# Fitting a nanobody to a helical surface of mixed chemistry

How do you cover a greasy surface when charged groups sit right beside it? The site on this target, an HdeA/HdeB family protein from Gemmobacter, mixes hydrophobic helical side chains with lysines, a glutamate and polar loops. Burying the nonpolar parts is generally favorable, but any polar group that loses its water needs a new partner.

The target sequence: MRQILRATATLAAILLSVGPAAAAPSGAEICKKMIREGRANGMDQRKCLCAHRLAEATLDDDITALLFDSWYRGVNNMSAIERLPNQSRVKKQIATMALTLETRCK

The starting nanobody (VHH): QVQLQESGGGLVQAGGSLRLSCAASGSISSIIAMGWYRQAPGKEREFVAAINLFGEILYRDSVKGRFTISRDNAKNTVYLQMNSLKPEDTAVYYCAAIVLGVFGSEKYWGQGTQVTVSS

Predicted complex (target, then binder):
Amino acid sequence: MRQILRATATLAAILLSVGPAAAAPSGAEICKKMIREGRANGMDQRKCLCAHRLAEATLDDDITALLFDSWYRGVNNMSAIERLPNQSRVKKQIATMALTLETRCK
Amino acid sequence: QVQLQESGGGLVQAGGSLRLSCAASGSISSIIAMGWYRQAPGKEREFVAAINLFGEILYRDSVKGRFTISRDNAKNTVYLQMNSLKPEDTAVYYCAAIVLGVFGSEKYWGQGTQVTVSS
């Protein structure tokens, strides 16, 4: 009886922690906003959309949720990215994306 | 702040070889990849080769089979072995360190080293 209640509470706590992606704008909207606000550092819409697609293809959803929030809102989510579980995974995926960005997104 | 120091550039005849070195210092724990870019006069800086901290390697297609990138982790140094050099390889070669940044990754640049390939 008590062990079943603990498992239920754990599942509920996991479900309640999904909140940071409540308004997930499209890649097109993110890129438009970055360019408009001067955070795109010389990328036009086409290059930014390419970078957004590459990030989606290379990075897990927990990483993209934080990274794209930084792109859209202009906030610094690096501390949150550095606290994600399995940091070797996080670093590997970002390092892989960093290699391919210059050749894939021209 | 990451500081990068390139060495090993120079003048060489076509078909010859050069080995470039780039030593990283400063805040090196944030580096996720290191690589080489080049810029010929009147042209944009272009990617040549990179290696990440997991040993994954990418080459520009035009240098595959001729150039080899490698890393000495103990010295925080990357090397570019350039064989079968062509006049079209003439450029200033820049070391780059790629670090995690707020918007994905950021690059730090060395001062560059001249490579000149004569016919």

A script chooses the mutations, and each variant is built on and compared with the best design so far, the incumbent. All structures and binding outcomes here come from computation, not measurement. Residues are numbered sequentially along each chain, with no antibody numbering scheme.

## E56I

The binder's E56, in CDR2, forms a salt bridge with target K92 and a hydrogen bond to target T96. With isoleucine there, predicted affinity falls sharply. No reliable pose emerges, so the loss of those polar interactions is only a plausible cause.

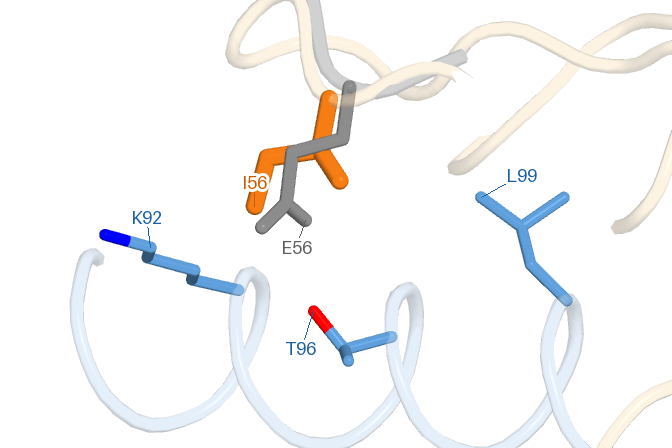
E56I beside target K92, T96 and L99, with the old side chain in gray, the new one in orange and target residues in blue. Throughout, dashed lines are the polar contacts of just the one model drawn; only those that persist from model to model count as bonds in the text.

## E56L

Leucine replaces the same glutamate, again removing its links to target K92 and T96. Computed binding stays about level, and the starting design remains the incumbent. L56 rests against target T96 and L99, and the binder's A50 also reaches that leucine. The new packing may offset the lost polar bonds in a way that isoleucine, branched closer to the backbone, cannot.

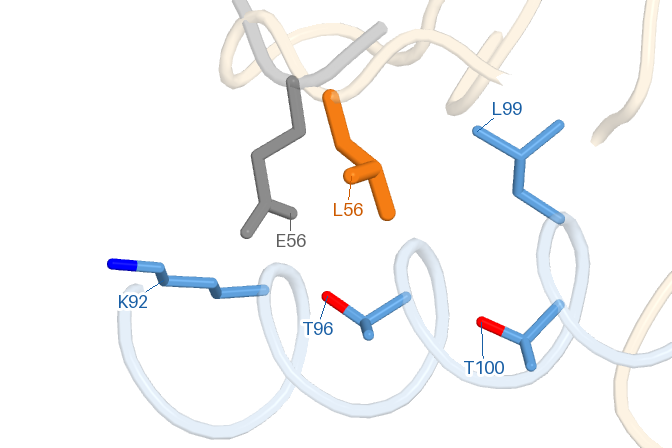
E56L with target K92, T96, L99 and T100.

## F103E

In CDR3, F103 lies against target R39, S70 and W71, with a backbone hydrogen bond to W71. Mutating it to glutamate makes computed binding go down. Although an acid could in principle pair with the arginine, the model settles on no dependable pose. Losing the ring's broad surface is a likely cost.

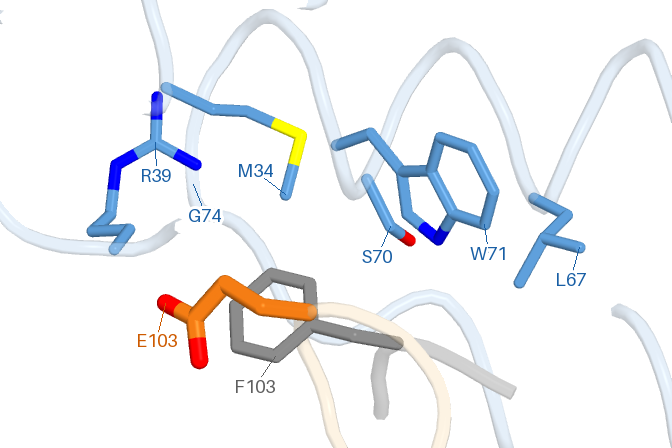
F103E among target R39, S70, W71 and G74.

## L100W

L100, also in CDR3, touches target M78 and I94, and this variant enlarges it to tryptophan. Predicted affinity rises substantially, and L100W is carried forward.

The indole keeps both partners and extends to target L67, which suggests that it covers this hydrophobic patch more fully. Its neighbors adjust too: binder V102 gains contact with target L67, binder E56 with target T96, and binder I98 with target E102, while binder Y37 loses its packing against that glutamate.

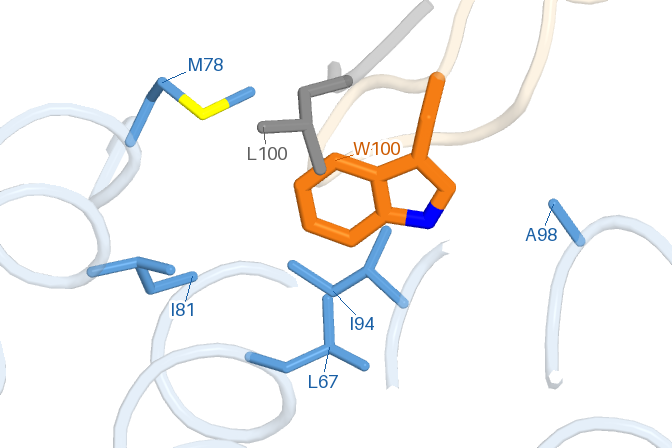
L100W with target L67, M78, I81, I94 and A98.

## K107H

The CDR3 residue K107, which makes a salt bridge to target E102, becomes histidine. Computed binding goes up, making L100W/K107H the incumbent.

H107 both hydrogen-bonds to target E102 and leans against it, and the binder's W100 picks up target A98. A compact ring may satisfy the carboxylate while giving up less freedom of motion than a long, flexible lysine.

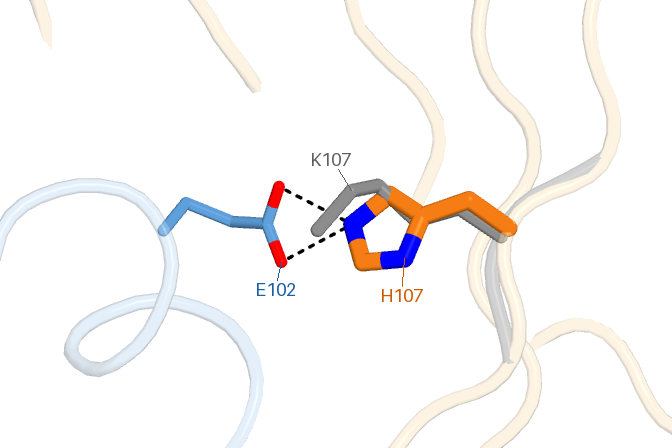
K107H next to target E102.

## F54Q

F54 in CDR2 spans target K91, K92 and A95. When glutamine takes its place, predicted affinity falls. Q54 retains only target K92. Lysine has a long hydrocarbon stem beneath its charge, so these lysines and the alanine probably offer a nonpolar ledge that suits a phenyl ring.

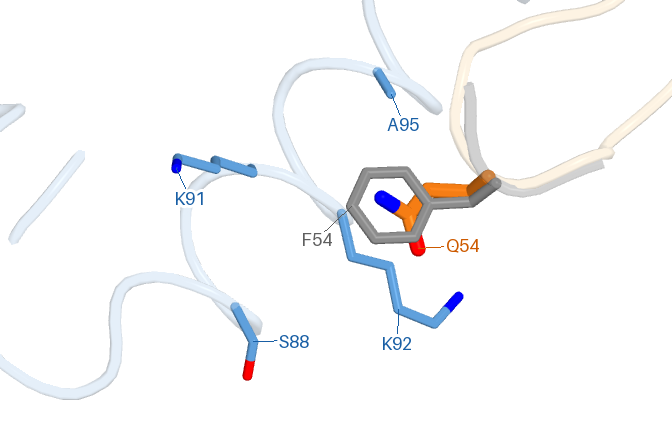
F54Q with target S88, K91, K92 and A95.

## F103L

In the current incumbent, F103 contacts target R39, S70, G74 and N76. Swapping it for leucine sends computed binding down. L103 reaches just target S70, and binder I32 loses target A95. Hydrophobicity alone seems insufficient where a wide, flat ring can bridge scattered residues.

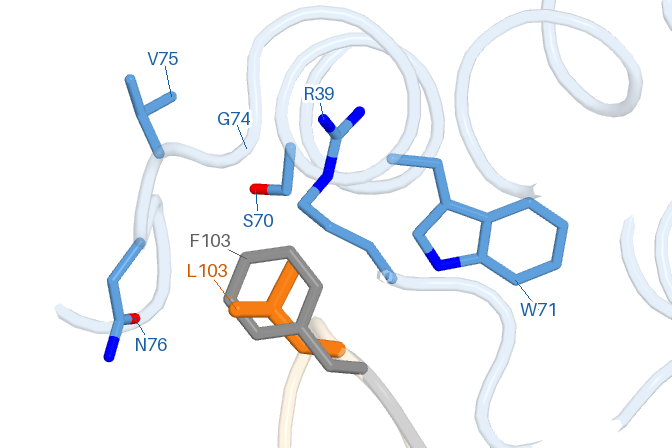
F103L with target R39, S70, G74 and N76.

## L58Y

This variant puts tyrosine in place of CDR2's L58, which sits on target L99 and T103. Predicted affinity falls steeply. Yet Y58 keeps both partners and adds a hydrogen bond to target T100, while binder W100 loses target A98. These contacts do not explain so large a drop, and they show that an extra hydrogen bond guarantees nothing.

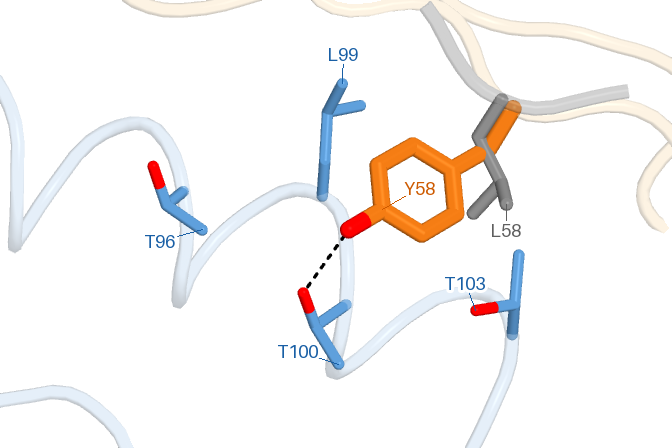
L58Y beside target T96, L99, T100 and T103.

## N52I

N52 in CDR2 touches target A95 and hydrogen-bonds to its backbone. With isoleucine instead, computed binding goes down a long way.

I52 contacts target K92 and A95, but its side chain cannot make that bond, and the pose shifts. In the binder's framework, F47 leaves target E102 and T103, Y37 trades its hydrogen bond with target E102 for one to the backbone of target L99, and R45 pairs with target E102. The asparagine may hold the binder in register along the helix.

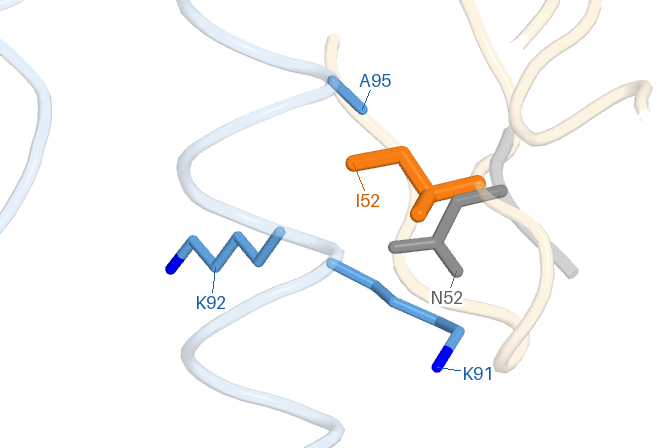
N52I near target K91, K92 and A95, with the old binder laid onto the new pose.

## F103Y

Tyrosine adds a hydroxyl to the F103 ring that meets target R39, S70, G74 and N76. Predicted affinity hardly moves, so the incumbent keeps phenylalanine.

Y103 gains target M34 and W71 and hydrogen-bonds to the backbone of target G74, but no longer touches N76. It also takes over the backbone bond to target W71 from binder V102, which loses target L67 and S70. Gains and losses appear to cancel.

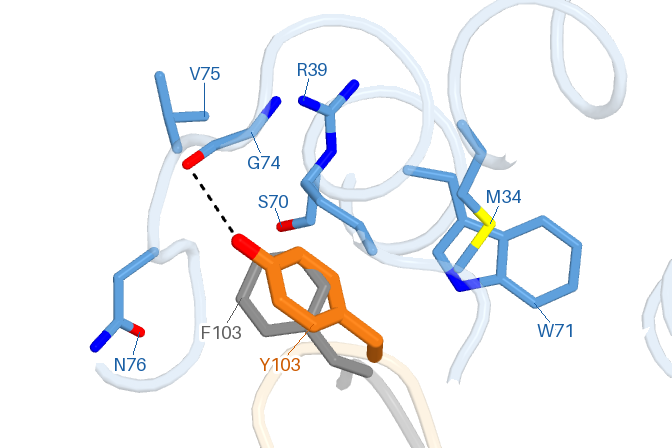
F103Y among target M34, R39, S70, W71 and G74.

## W100F

The binder's W100, now covering target L67, M78, I94 and A98, shrinks to phenylalanine. Computed binding is essentially unchanged, and tryptophan stays. F100 holds target M78 and I94 and finds M97, while giving up L67 and A98. Taken with the earlier leucine, this suggests that the patch favors an aromatic ring without requiring an indole.

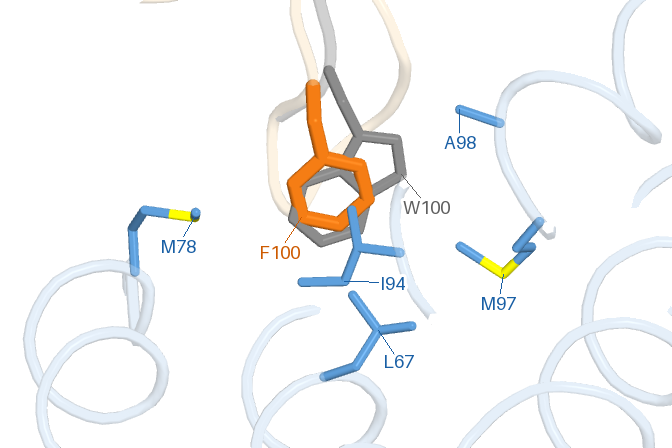
W100F with target L67, M78, I94, M97 and A98.

## I98H

I98 in CDR3 rests against target E102. Histidine here brings a large fall in predicted affinity. H98 only grazes target A98, and the binder's I32, F47 and E56 lose packing against target A95, E102 and T96, respectively. Such scattered losses suggest that isoleucine helps seat the wider interface.

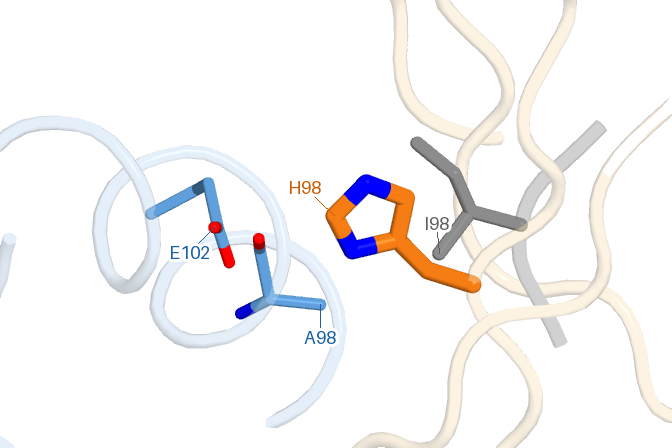
I98H beside target A98 and E102.

## E56L on the L100W/K107H background

Leucine returns to binder position 56, where glutamate now packs against target K92 and T96 as well as making its salt bridge and hydrogen bond. This time computed binding goes down sharply.

L56 touches target T96 and L99 as it did before, though binder A50 gains no contact. The glutamate may be better seated in this incumbent and therefore costlier to lose. A mutation that is neutral in one background need not be neutral in another.

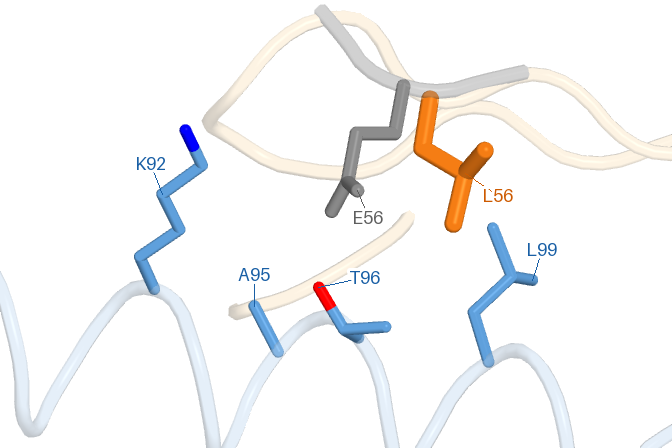
E56L with target K92, A95, T96 and L99.

## E56H

Histidine offers a polar replacement for E56 opposite target K92 and T96. Predicted affinity falls far below the incumbent's. H56 preserves the hydrogen bond to target T96 but loses the packing and the salt bridge, and binder F103 slips off target N76. The hydrogen bond alone apparently cannot stand in for the glutamate.

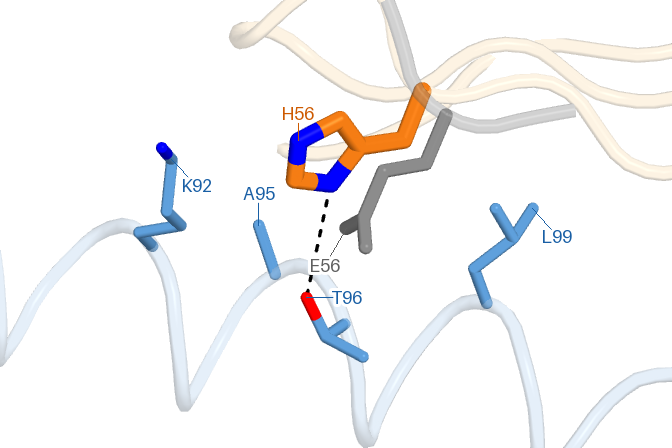
E56H near target K92, A95, T96 and L99.

## E56P

Next, proline replaces E56, removing the carboxylate that engages target K92 and T96. Computed binding goes down heavily. There is no trustworthy pose to inspect, but proline's rigid backbone could distort CDR2 on top of the lost charge.

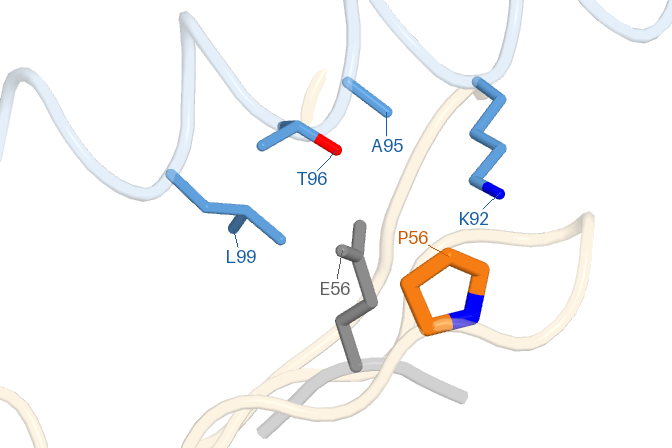
E56P alongside target K92, A95, T96 and L99.

## I98N

The binder's I98, packed against target E102, becomes asparagine, which is similar in size but polar. The fall in predicted affinity is large. N98 merely brushes target A98. Although binder Y37 gains packing on target E102, the binder's F47, W100 and V102 all lose contacts. Together with the histidine result, this points to a need for nonpolar bulk here, even beside a charged residue.

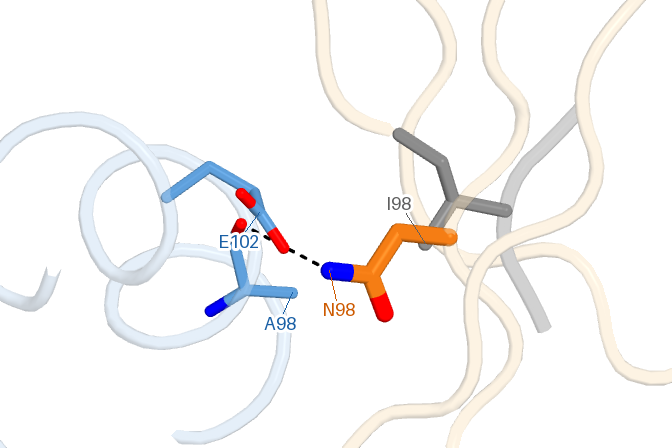
I98N with target A98 and E102.

## F103H

Histidine puts a smaller, more polar ring where F103 meets target R39, S70, G74 and N76. Computed binding goes down markedly. H103 makes only glancing contacts, while the binder's I32, W100 and V102 lose target A95, A98 and L67, respectively. The larger, less polar ring of phenylalanine or tyrosine seems to fit this surface better.

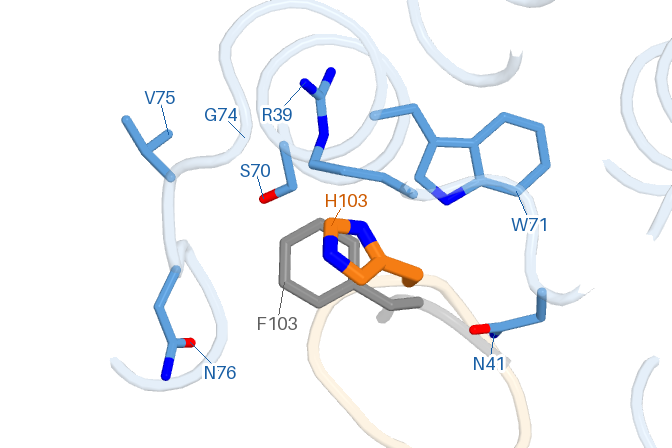
F103H among target R39, N41, S70, W71 and G74.

## I32Y

I32 in CDR1 contacts target A95, and this variant makes it tyrosine. Predicted affinity falls by a wide margin. Y32 touches both target I94 and A95, but the binder's F47 and I98 come away from target E102. The larger side chain may act as a wedge, loosening the fit farther along the helix.

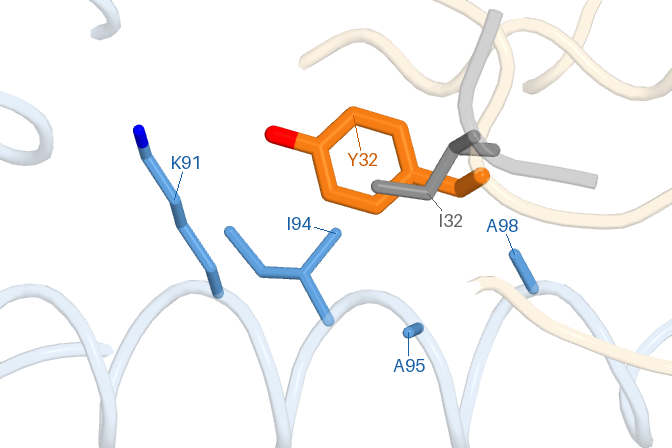
I32Y beside target K91, I94, A95 and A98.

## G101T

G101 in CDR3 has no persistent contact with the target. Changing it to threonine leaves computed binding about where it was, and the incumbent stands. T101 finds no lasting partner either, which probably explains the tolerance. Elsewhere, binder I32 gains target I94 and binder W100 loses target A98.

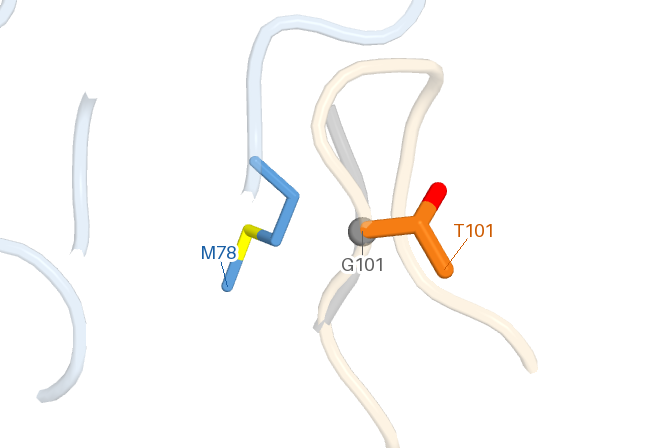
G101T with target M78.

## The resulting design

The best design overall is L100W/K107H, with a confidently modelled interface and predicted affinity far above that of the start.

Its sequence: QVQLQESGGGLVQAGGSLRLSCAASGSISSIIAMGWYRQAPGKEREFVAAINLFGEILYRDSVKGRFTISRDNAKNTVYLQMNSLKPEDTAVYYCAAIVWGVFGSEHYWGQGTQVTVSS

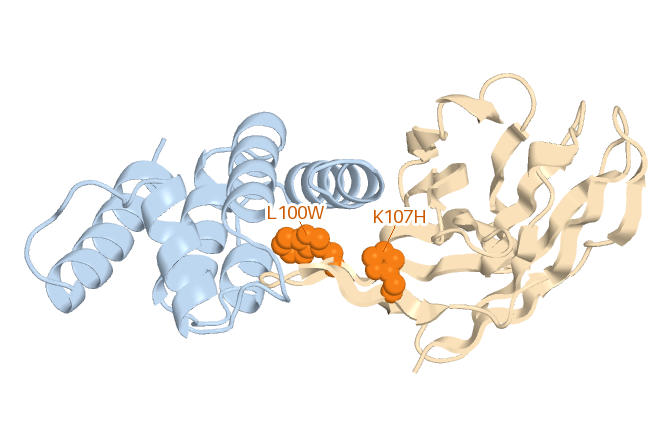
The whole final complex, with the target in pale blue, the binder in pale orange and the side chains that differ from the start as orange spheres.

## What this target wants from a binder

The predictions favor aromatic rings at separate spots on the site. Binder position 100 does best with tryptophan or phenylalanine over target M78 and I94. Position 103 suits phenylalanine or tyrosine against target R39, S70 and G74, and position 54 prefers phenylalanine to glutamine across target K91, K92 and A95.

Along the target helix from K92 to T103, the favored binder mixes polar anchors with aliphatic packing. Its E56 pairs with target K92 and T96, its N52 bonds to the backbone of target A95, and its H107 engages target E102, while its I32, L58 and I98 fill the spaces between. The binder's Y37, F47 and V102 also contact the target, though no variant tests them.

The predictions argue against tyrosine at binder positions 32 and 58, polar residues at 98, and smaller or charged side chains at 103. They also disfavor giving up the hydrogen bond at 52 or, once W100 and H107 are in place, the salt bridge at 56. Judge each mutation across the whole interface, because a contact gained locally often comes with one lost elsewhere.